User: The target is flagellar protein FlgN from Gammaproteobacteria.

Target sequence: MSDQHILELLLADIETAQQLLILLEQEFSALSERDLDALQVLLVKKQPALRTLEQHTAERGQLLLQSNTTADLQGLQQLAARSPLESQLLDSSAQLNSLIEQCQAANLRNGRLIRSNQTSVSSMLNIIRGTDTPSLYDKTGSAASTNKQRPFSQA

Starting minibinder: SSPLSKEEREFYKSMTYGPGILFVLEKLQERGILSEEEVEEIIKKMEKATGEELESMFKELLKEFKNN

Advisor: All structures and binding outcomes here come from computation, with nothing measured.

User: Take the starting binder as the template. What happens with p.Glu7Ile, p.Glu26Leu and p.Lys27Gln in its first helix? Glu7 grazes the target's Phe152 and Ser153, Glu26 forms a salt bridge with target Arg34, and Lys27 sits near that same positive charge.

Advisor: The mutant underperforms in silico, with no reliable placement on the target. Losing the salt bridge may cost more than relieving the repulsion gains.

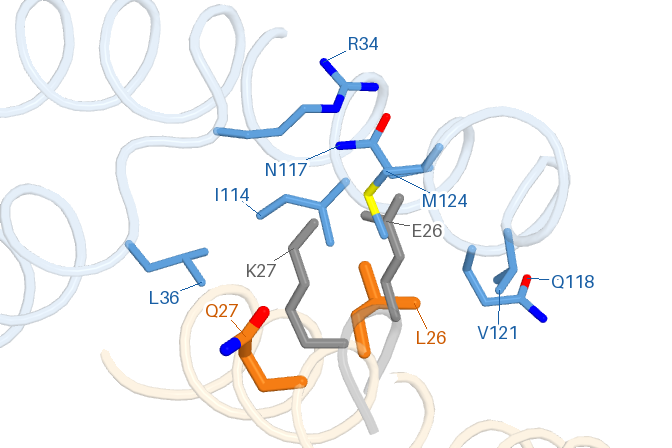
Changes p.Glu26Leu and p.Lys27Gln near Arg34 and Ile114, with old side chains gray, new ones orange and target residues blue. Only one of the repeated predictions is pictured each time, with dashes for its possible hydrogen bonds; the description keeps to bonds found in a majority of the models.

User: What about p.Arg9Tyr, p.Leu22Ile and p.Phe23His? Arg9 has no lasting contact, Leu22 rests on target Ile114 and Leu125, and Phe23 on target Leu31, Leu36 and Leu39.

Advisor: Computed binding goes down sharply, and the pose is uncertain. Polar histidine probably suits that leucine patch poorly, though the other changes may contribute.

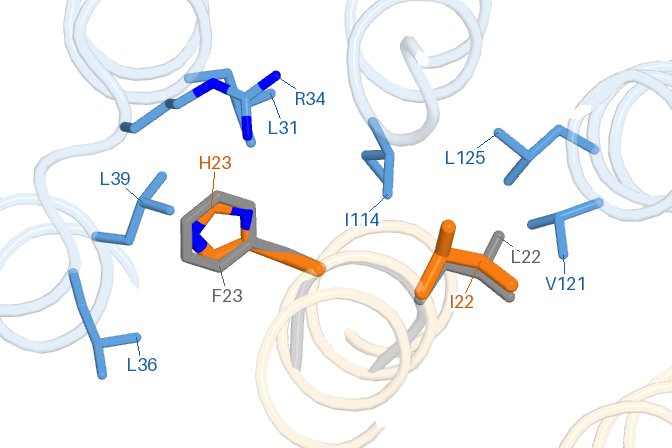
Changes p.Phe23His and p.Leu22Ile, overlaid on the template's pose, near target Leu31, Leu36 and Ile114.

User: And p.Phe11Leu with p.Ser14Tyr? Phe11 lies against target Ile100 and Gln104, while Ser14 brushes target Asn107 and Arg129.

Advisor: The pair is predicted to diminish binding. Without a dependable pose, the contacts cannot show which change matters.

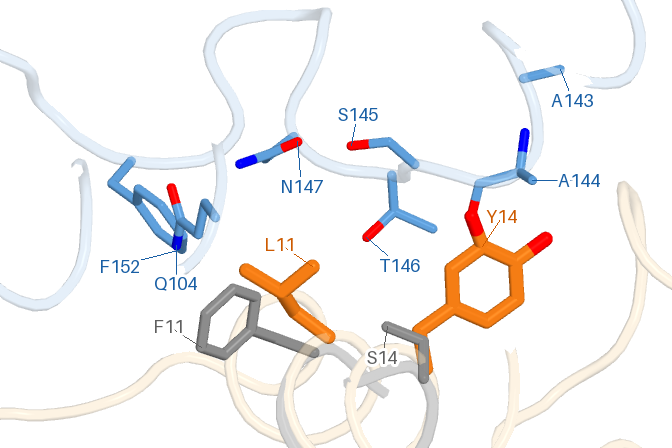
Changes p.Phe11Leu and p.Ser14Tyr near target Gln104 and Phe152.

User: How does p.Ser5Gln fare? This loop serine has no regular partner on the target.

Advisor: It underperforms in silico and yields no trustworthy pose. The contacts offer no explanation.

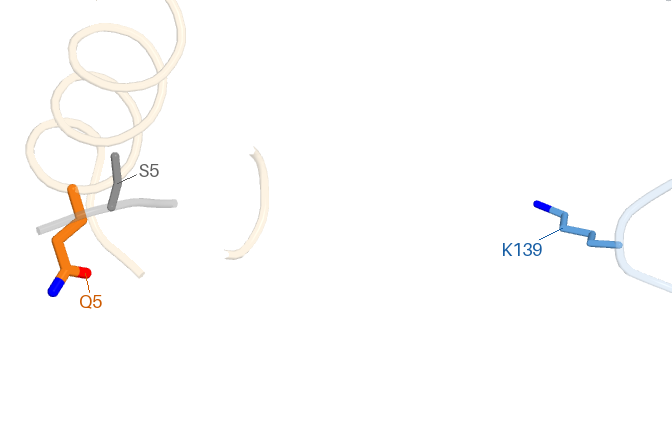
Change p.Ser5Gln near target Lys139.

User: What of p.Lys6Phe, p.Ser14Asp and p.Gly18Trp? Of the old residues, only Ser14 keeps even light contact, with target Asn107 and Arg129.

Advisor: Computed binding goes down, and the placement is unresolved. Tryptophan may be too bulky for the glycine's place in the helix, but that change is not isolated.

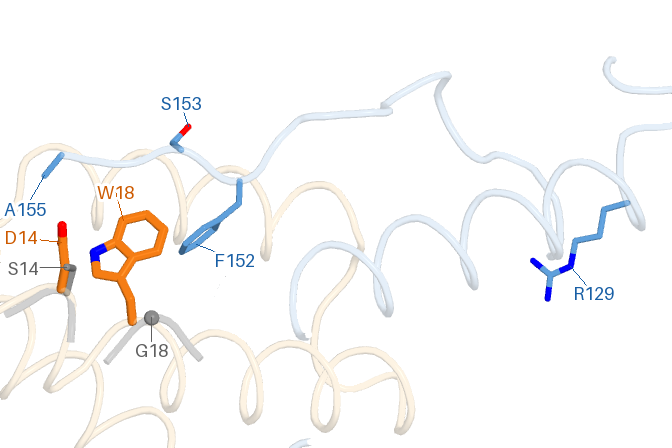
Changes p.Ser14Asp and p.Gly18Trp near target Arg129 and Phe152.

User: Consider p.Glu7Ile, p.Met15Thr and p.Ile43Tyr. Glu7 skims target Phe152 and Ser153, and Met15 nestles among target Leu20, Leu24, Leu50, Cys103 and Asn107. Ile43, in the second helix, meets target Met124.

Advisor: These are predicted to diminish binding greatly, leaving no credible pose. Short, polar threonine could underfill the largely hydrophobic pocket, and tyrosine could crowd target Met124.

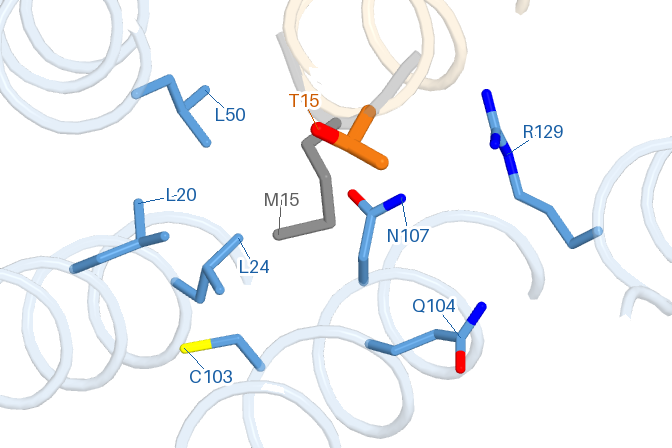
Change p.Met15Thr, overlaid on the template's pose, near target Leu24, Leu50 and Cys103.

User: What do p.Leu4Gly, p.Phe23Tyr and p.Leu62Asn do? Leu4 covers target Glu54, Thr57 and Ala58, Phe23 sits on the target's leucine patch, and third-helix Leu62 grazes target Gln40.

Advisor: This mutant underperforms in silico, with its position in doubt. Each change removes nonpolar surface or adds a polar group, so any could weaken hydrophobic packing.

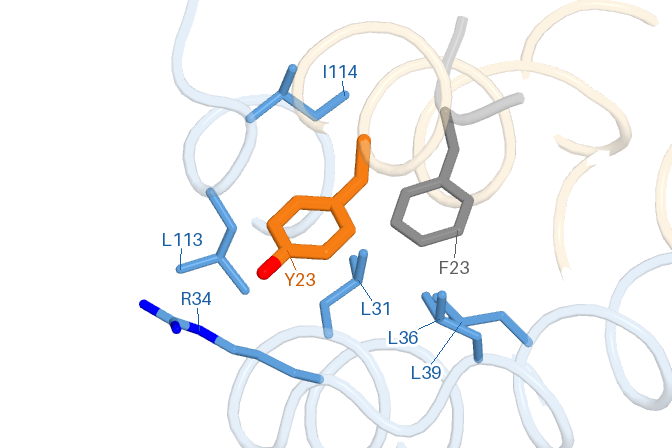
Change p.Phe23Tyr near target Leu31, Leu36 and Leu39.

User: And p.Pro3Tyr? The proline, in the opening loop, leans on target Ala58, Gly61 and Gln62.

Advisor: Computed binding goes up substantially, and this mutant becomes the template. Tyr3 itself makes no steady contact. Elsewhere, binder Ser14 gains a hydrogen bond to target Asn107, Tyr17 reaches target Met124 and Glu26 meets target Ser116, while Pro19 leaves target Asn107. Removing the rigid proline may let the binder settle differently.

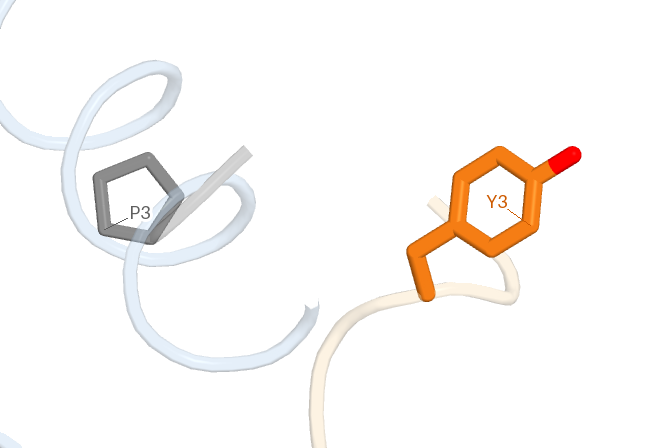
Change p.Pro3Tyr, with the old binder overlaid on the new pose and no target residue close enough to draw.

User: What about p.Glu10Gln with p.Pro19Ile? Glu10 brushes target Thr131, and Pro19 is tucked among target Glu27, Leu31, Asn110, Gly111, Ile114 and Ile128.

Advisor: The mutant underperforms badly in silico and has no convincing pose. Proline's compact ring may fit a space that branched isoleucine cannot.

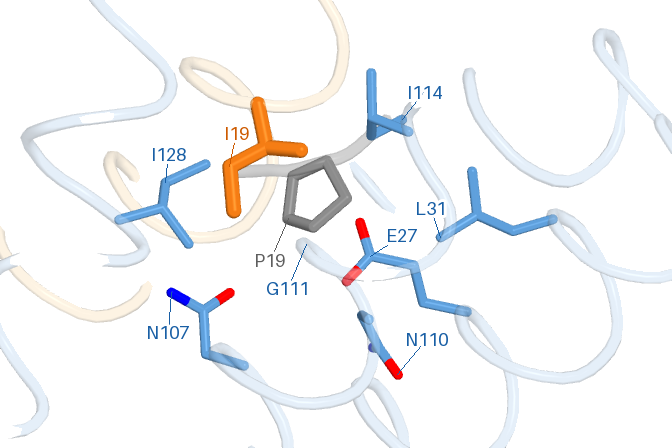
Change p.Pro19Ile, overlaid on the template's pose, near target Asn110, Gly111 and Ile114.

User: How about p.Ser14Trp with p.Gly20Pro? Ser14 hydrogen-bonds to target Asn107 through both side chain and backbone, and Gly20's backbone bonds to target Glu27.

Advisor: Together they are predicted to boost binding, and both enter the template. Trp14 keeps the backbone bond and spreads over target Met124 and Ile127, while Pro20 only skims target Glu27 and Lys46. Binder Tyr12 gains contact with target Leu50 but loses hydrogen bonds to the target's backbone, and Tyr17 leaves target Met124. Burying the large ring or stiffening the backbone could explain the gain.

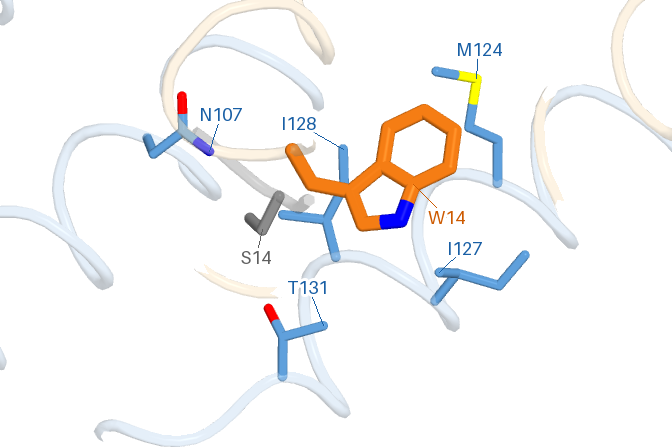
Change p.Ser14Trp near target Asn107, Met124 and Ile127.

User: What happens with p.Thr16Met and p.Gln29Glu? Thr16 touches target Leu50 and makes a backbone hydrogen bond to target Lys46. Gln29 hydrogen-bonds to target Gln118.

Advisor: Computed binding goes down. Met16 lies along target Lys46, Gln47 and Leu50 without the backbone bond, and Glu29 trades its hydrogen bond for a salt bridge to target Arg115. Binder Tyr17 also loses its bond to target Gln47, so the longer methionine may disturb neighboring polar contacts.

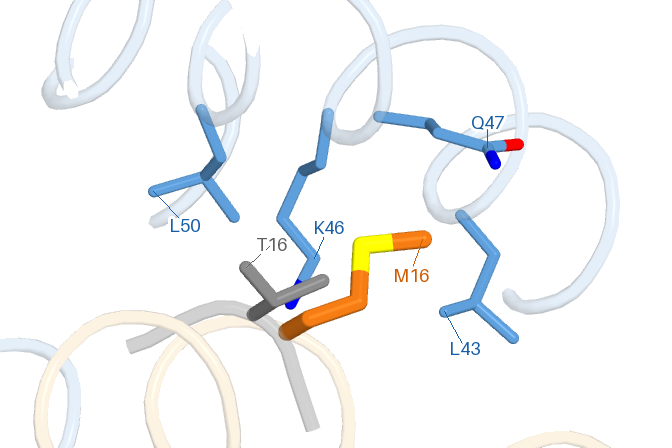
Change p.Thr16Met near target Lys46, Gln47 and Leu50.

User: And p.Glu26Lys, p.Gln29Phe and p.Lys66Phe? Glu26 pairs with target Arg34 and touches target Ile114, Gln29 bonds to target Gln118, and third-helix Lys66 grazes target Gln40.

Advisor: They are predicted to diminish binding severely, and no reliable pose emerges. Lysine would face target Arg34 with a like charge, and phenylalanine cannot replace glutamine's hydrogen bond.

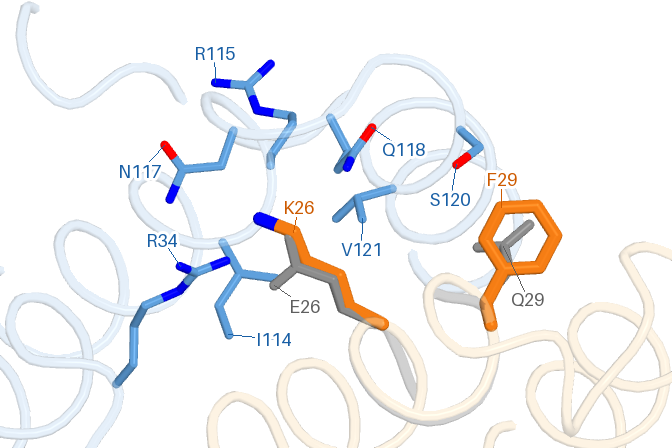
Changes p.Glu26Lys and p.Gln29Phe near target Arg34 and Gln118.

User: What of p.Leu22Ile, p.Gln29Tyr and p.Val39Gln? Leu22 contacts target Ile114, Val121, Met124 and Leu125. Gln29 bonds to target Gln118, and second-helix Val39 brushes target Gln118 and Ser120.

Advisor: Computed binding goes down steeply. Ile22 retains only target Ile114 and Met124, Tyr29 rests on target Asn117, and Gln39 bonds to target Ser120. Binder Trp14 loses its backbone bond to target Asn107. Both mutants carrying Ile22 fare much worse, suggesting that leucine's shape fits better, though neither isolates it.

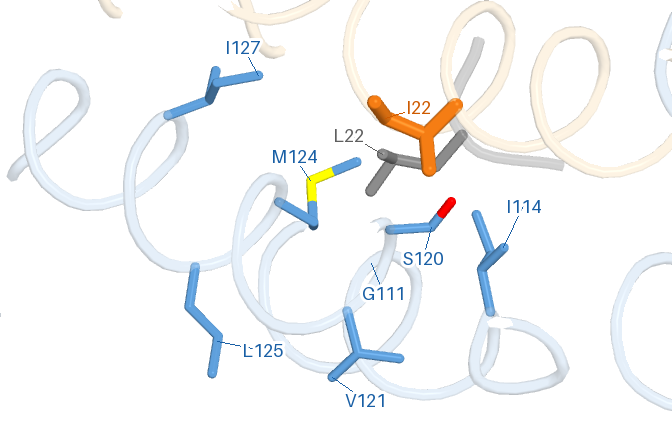
Change p.Leu22Ile near target Ile114, Val121, Met124 and Leu125.

User: Consider p.Tyr3Gly, p.Phe11Met and p.Met15Leu. In the current template, Tyr3 touches target Ala58 and Gln62, and Phe11 meets target Ile100, Gln104, Thr131 and Thr133. Met15 contacts target Leu24, Leu50, Cys103, Gln104 and Asn107, with a backbone bond to target Lys46.

Advisor: This mutant outperforms the template in silico and replaces it. Gly3 passes lightly over the target around Ala58, and Met11 keeps target Ile100 and Gln104. Leu15 retains the backbone bond and target Leu50, Cys103 and Asn107. Binder Tyr12 now also lies against target Thr57. Trimmer side chains may seat the helix better, but no single change can take the credit.

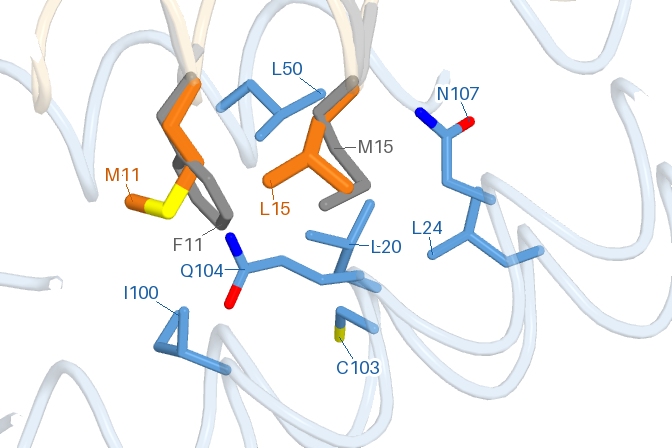
Changes p.Met15Leu and p.Phe11Met near target Leu50, Ile100 and Cys103.

User: How does p.Gly18Thr fare? The glycine just brushes target Ile128.

Advisor: It is predicted to diminish binding markedly. Thr18 finds no stable partner and the binder shifts, separating Leu4 from target Ala58 and Tyr12 from target Thr57, and breaking Trp14's backbone bond to target Asn107. As the earlier tryptophan mutant also suggests, there may be little room for a side chain here.

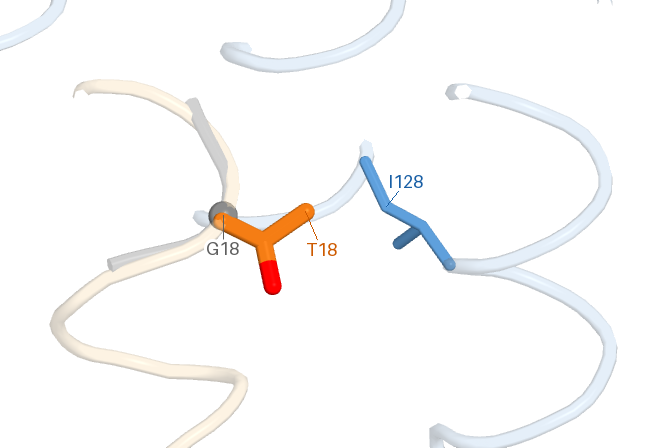
Change p.Gly18Thr near target Ile128.

User: What about p.Trp14Asp, p.Thr16Met and p.Pro19Asn? Trp14 covers target Met124 and Ile127 and bonds to target Asn107. Thr16 engages target Lys46 and Leu50, and Pro19 sits against target Asn107, Asn110 and Gly111.

Advisor: The mutant underperforms in silico. Asp14 forms a salt bridge with target Arg129, both Asp14 and Asn19 hydrogen-bond to target Asn107, and Met16 loses the bond to target Lys46. The pose moves, pulling binder Leu15 off target Cys103 and Pro20 off target Glu27 and Leu39. The new polar links apparently fail to repay the lost packing.

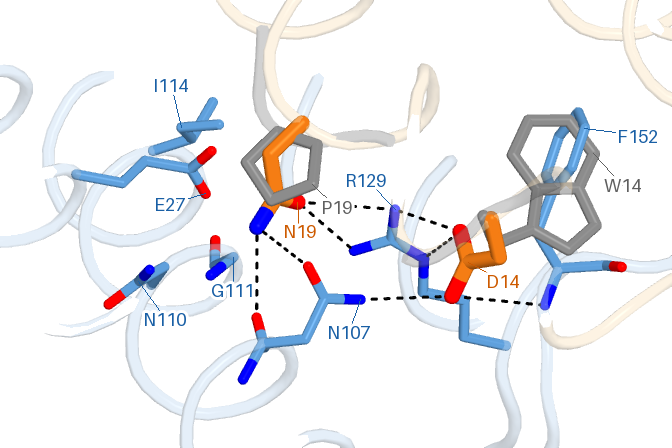
Changes p.Pro19Asn and p.Trp14Asp near target Asn107, Arg129 and Phe152.

User: And p.Thr16Leu with p.Val24Ile? Thr16 has its backbone bond to target Lys46 and touches target Leu50, while Val24 grazes target Leu36.

Advisor: Computed binding goes down. Leu16 keeps the bond and lies against target Lys46, Gln47 and Leu50, and Ile24 still only grazes target Leu36. However, binder Tyr17 and Glu55 lose their hydrogen bonds to target Gln47. Like methionine, leucine may crowd that glutamine.

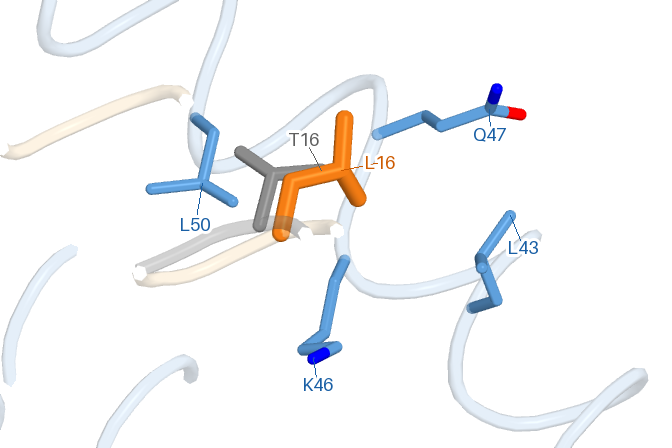
Change p.Thr16Leu near target Lys46, Gln47 and Leu50.

User: What do p.Tyr12Phe, p.Pro19Gly and p.Glu26Gln do? Tyr12 lies along target Leu50, Leu53, Glu54 and Thr57, hydrogen-bonding to the threonine. Pro19 meets target Asn107, Asn110 and Gly111, and Glu26 pairs with target Arg34.

Advisor: They are predicted to diminish binding strongly. The binder shifts, Phe12 loses the hydrogen bond and target Leu50, Gly19 makes only faint contact, and neutral Gln26 forms no salt bridge. Any of these losses could contribute.

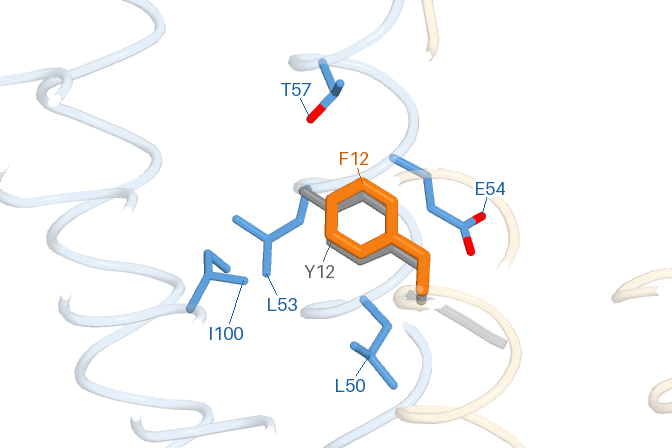
Change p.Tyr12Phe near target Leu50, Leu53 and Thr57.

User: Which design comes out best, and what does this target want?

Advisor: The best carries p.Pro3Gly, p.Phe11Met, p.Ser14Trp, p.Met15Leu and p.Gly20Pro. It far outperforms the starting binder in silico, with a confidently predicted interface.

Final sequence: SSGLSKEEREMYKWLTYGPPILFVLEKLQERGILSEEEVEEIIKKMEKATGEELESMFKELLKEFKNN

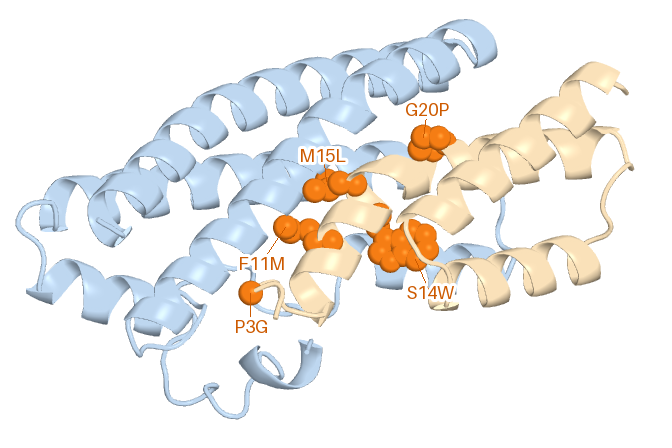
The whole final complex, with the target pale blue, the binder pale orange and side chains that differ from the start as orange spheres.

The predictions favor a first helix with well-fitted hydrophobic side chains: Met11 on target Ile100, Trp14 on target Met124 and Ile127, Leu15 on target Leu50 and Cys103, Leu22 on target Ile114, and Phe23 on target Leu31, Leu36 and Leu39. Binder Ile43 and Phe65 add packing from the other helices. Between the large anchors, the favored residues are compact: Thr16, Gly18, Pro19 and Pro20.

They also favor keeping Tyr12's hydrogen bond to target Thr57, those from Tyr17 and Glu55 to target Gln47, Gln29's to target Gln118, and an acidic residue at binder position 26 facing target Arg34.

On the binder, they disfavor proline at 3, added bulk at 16 or 18, replacing Pro19, isoleucine at 22, and polar groups at 15 or 23. Only the preferences at 3 and 18 rest on single changes, and the others are inferred from combined ones.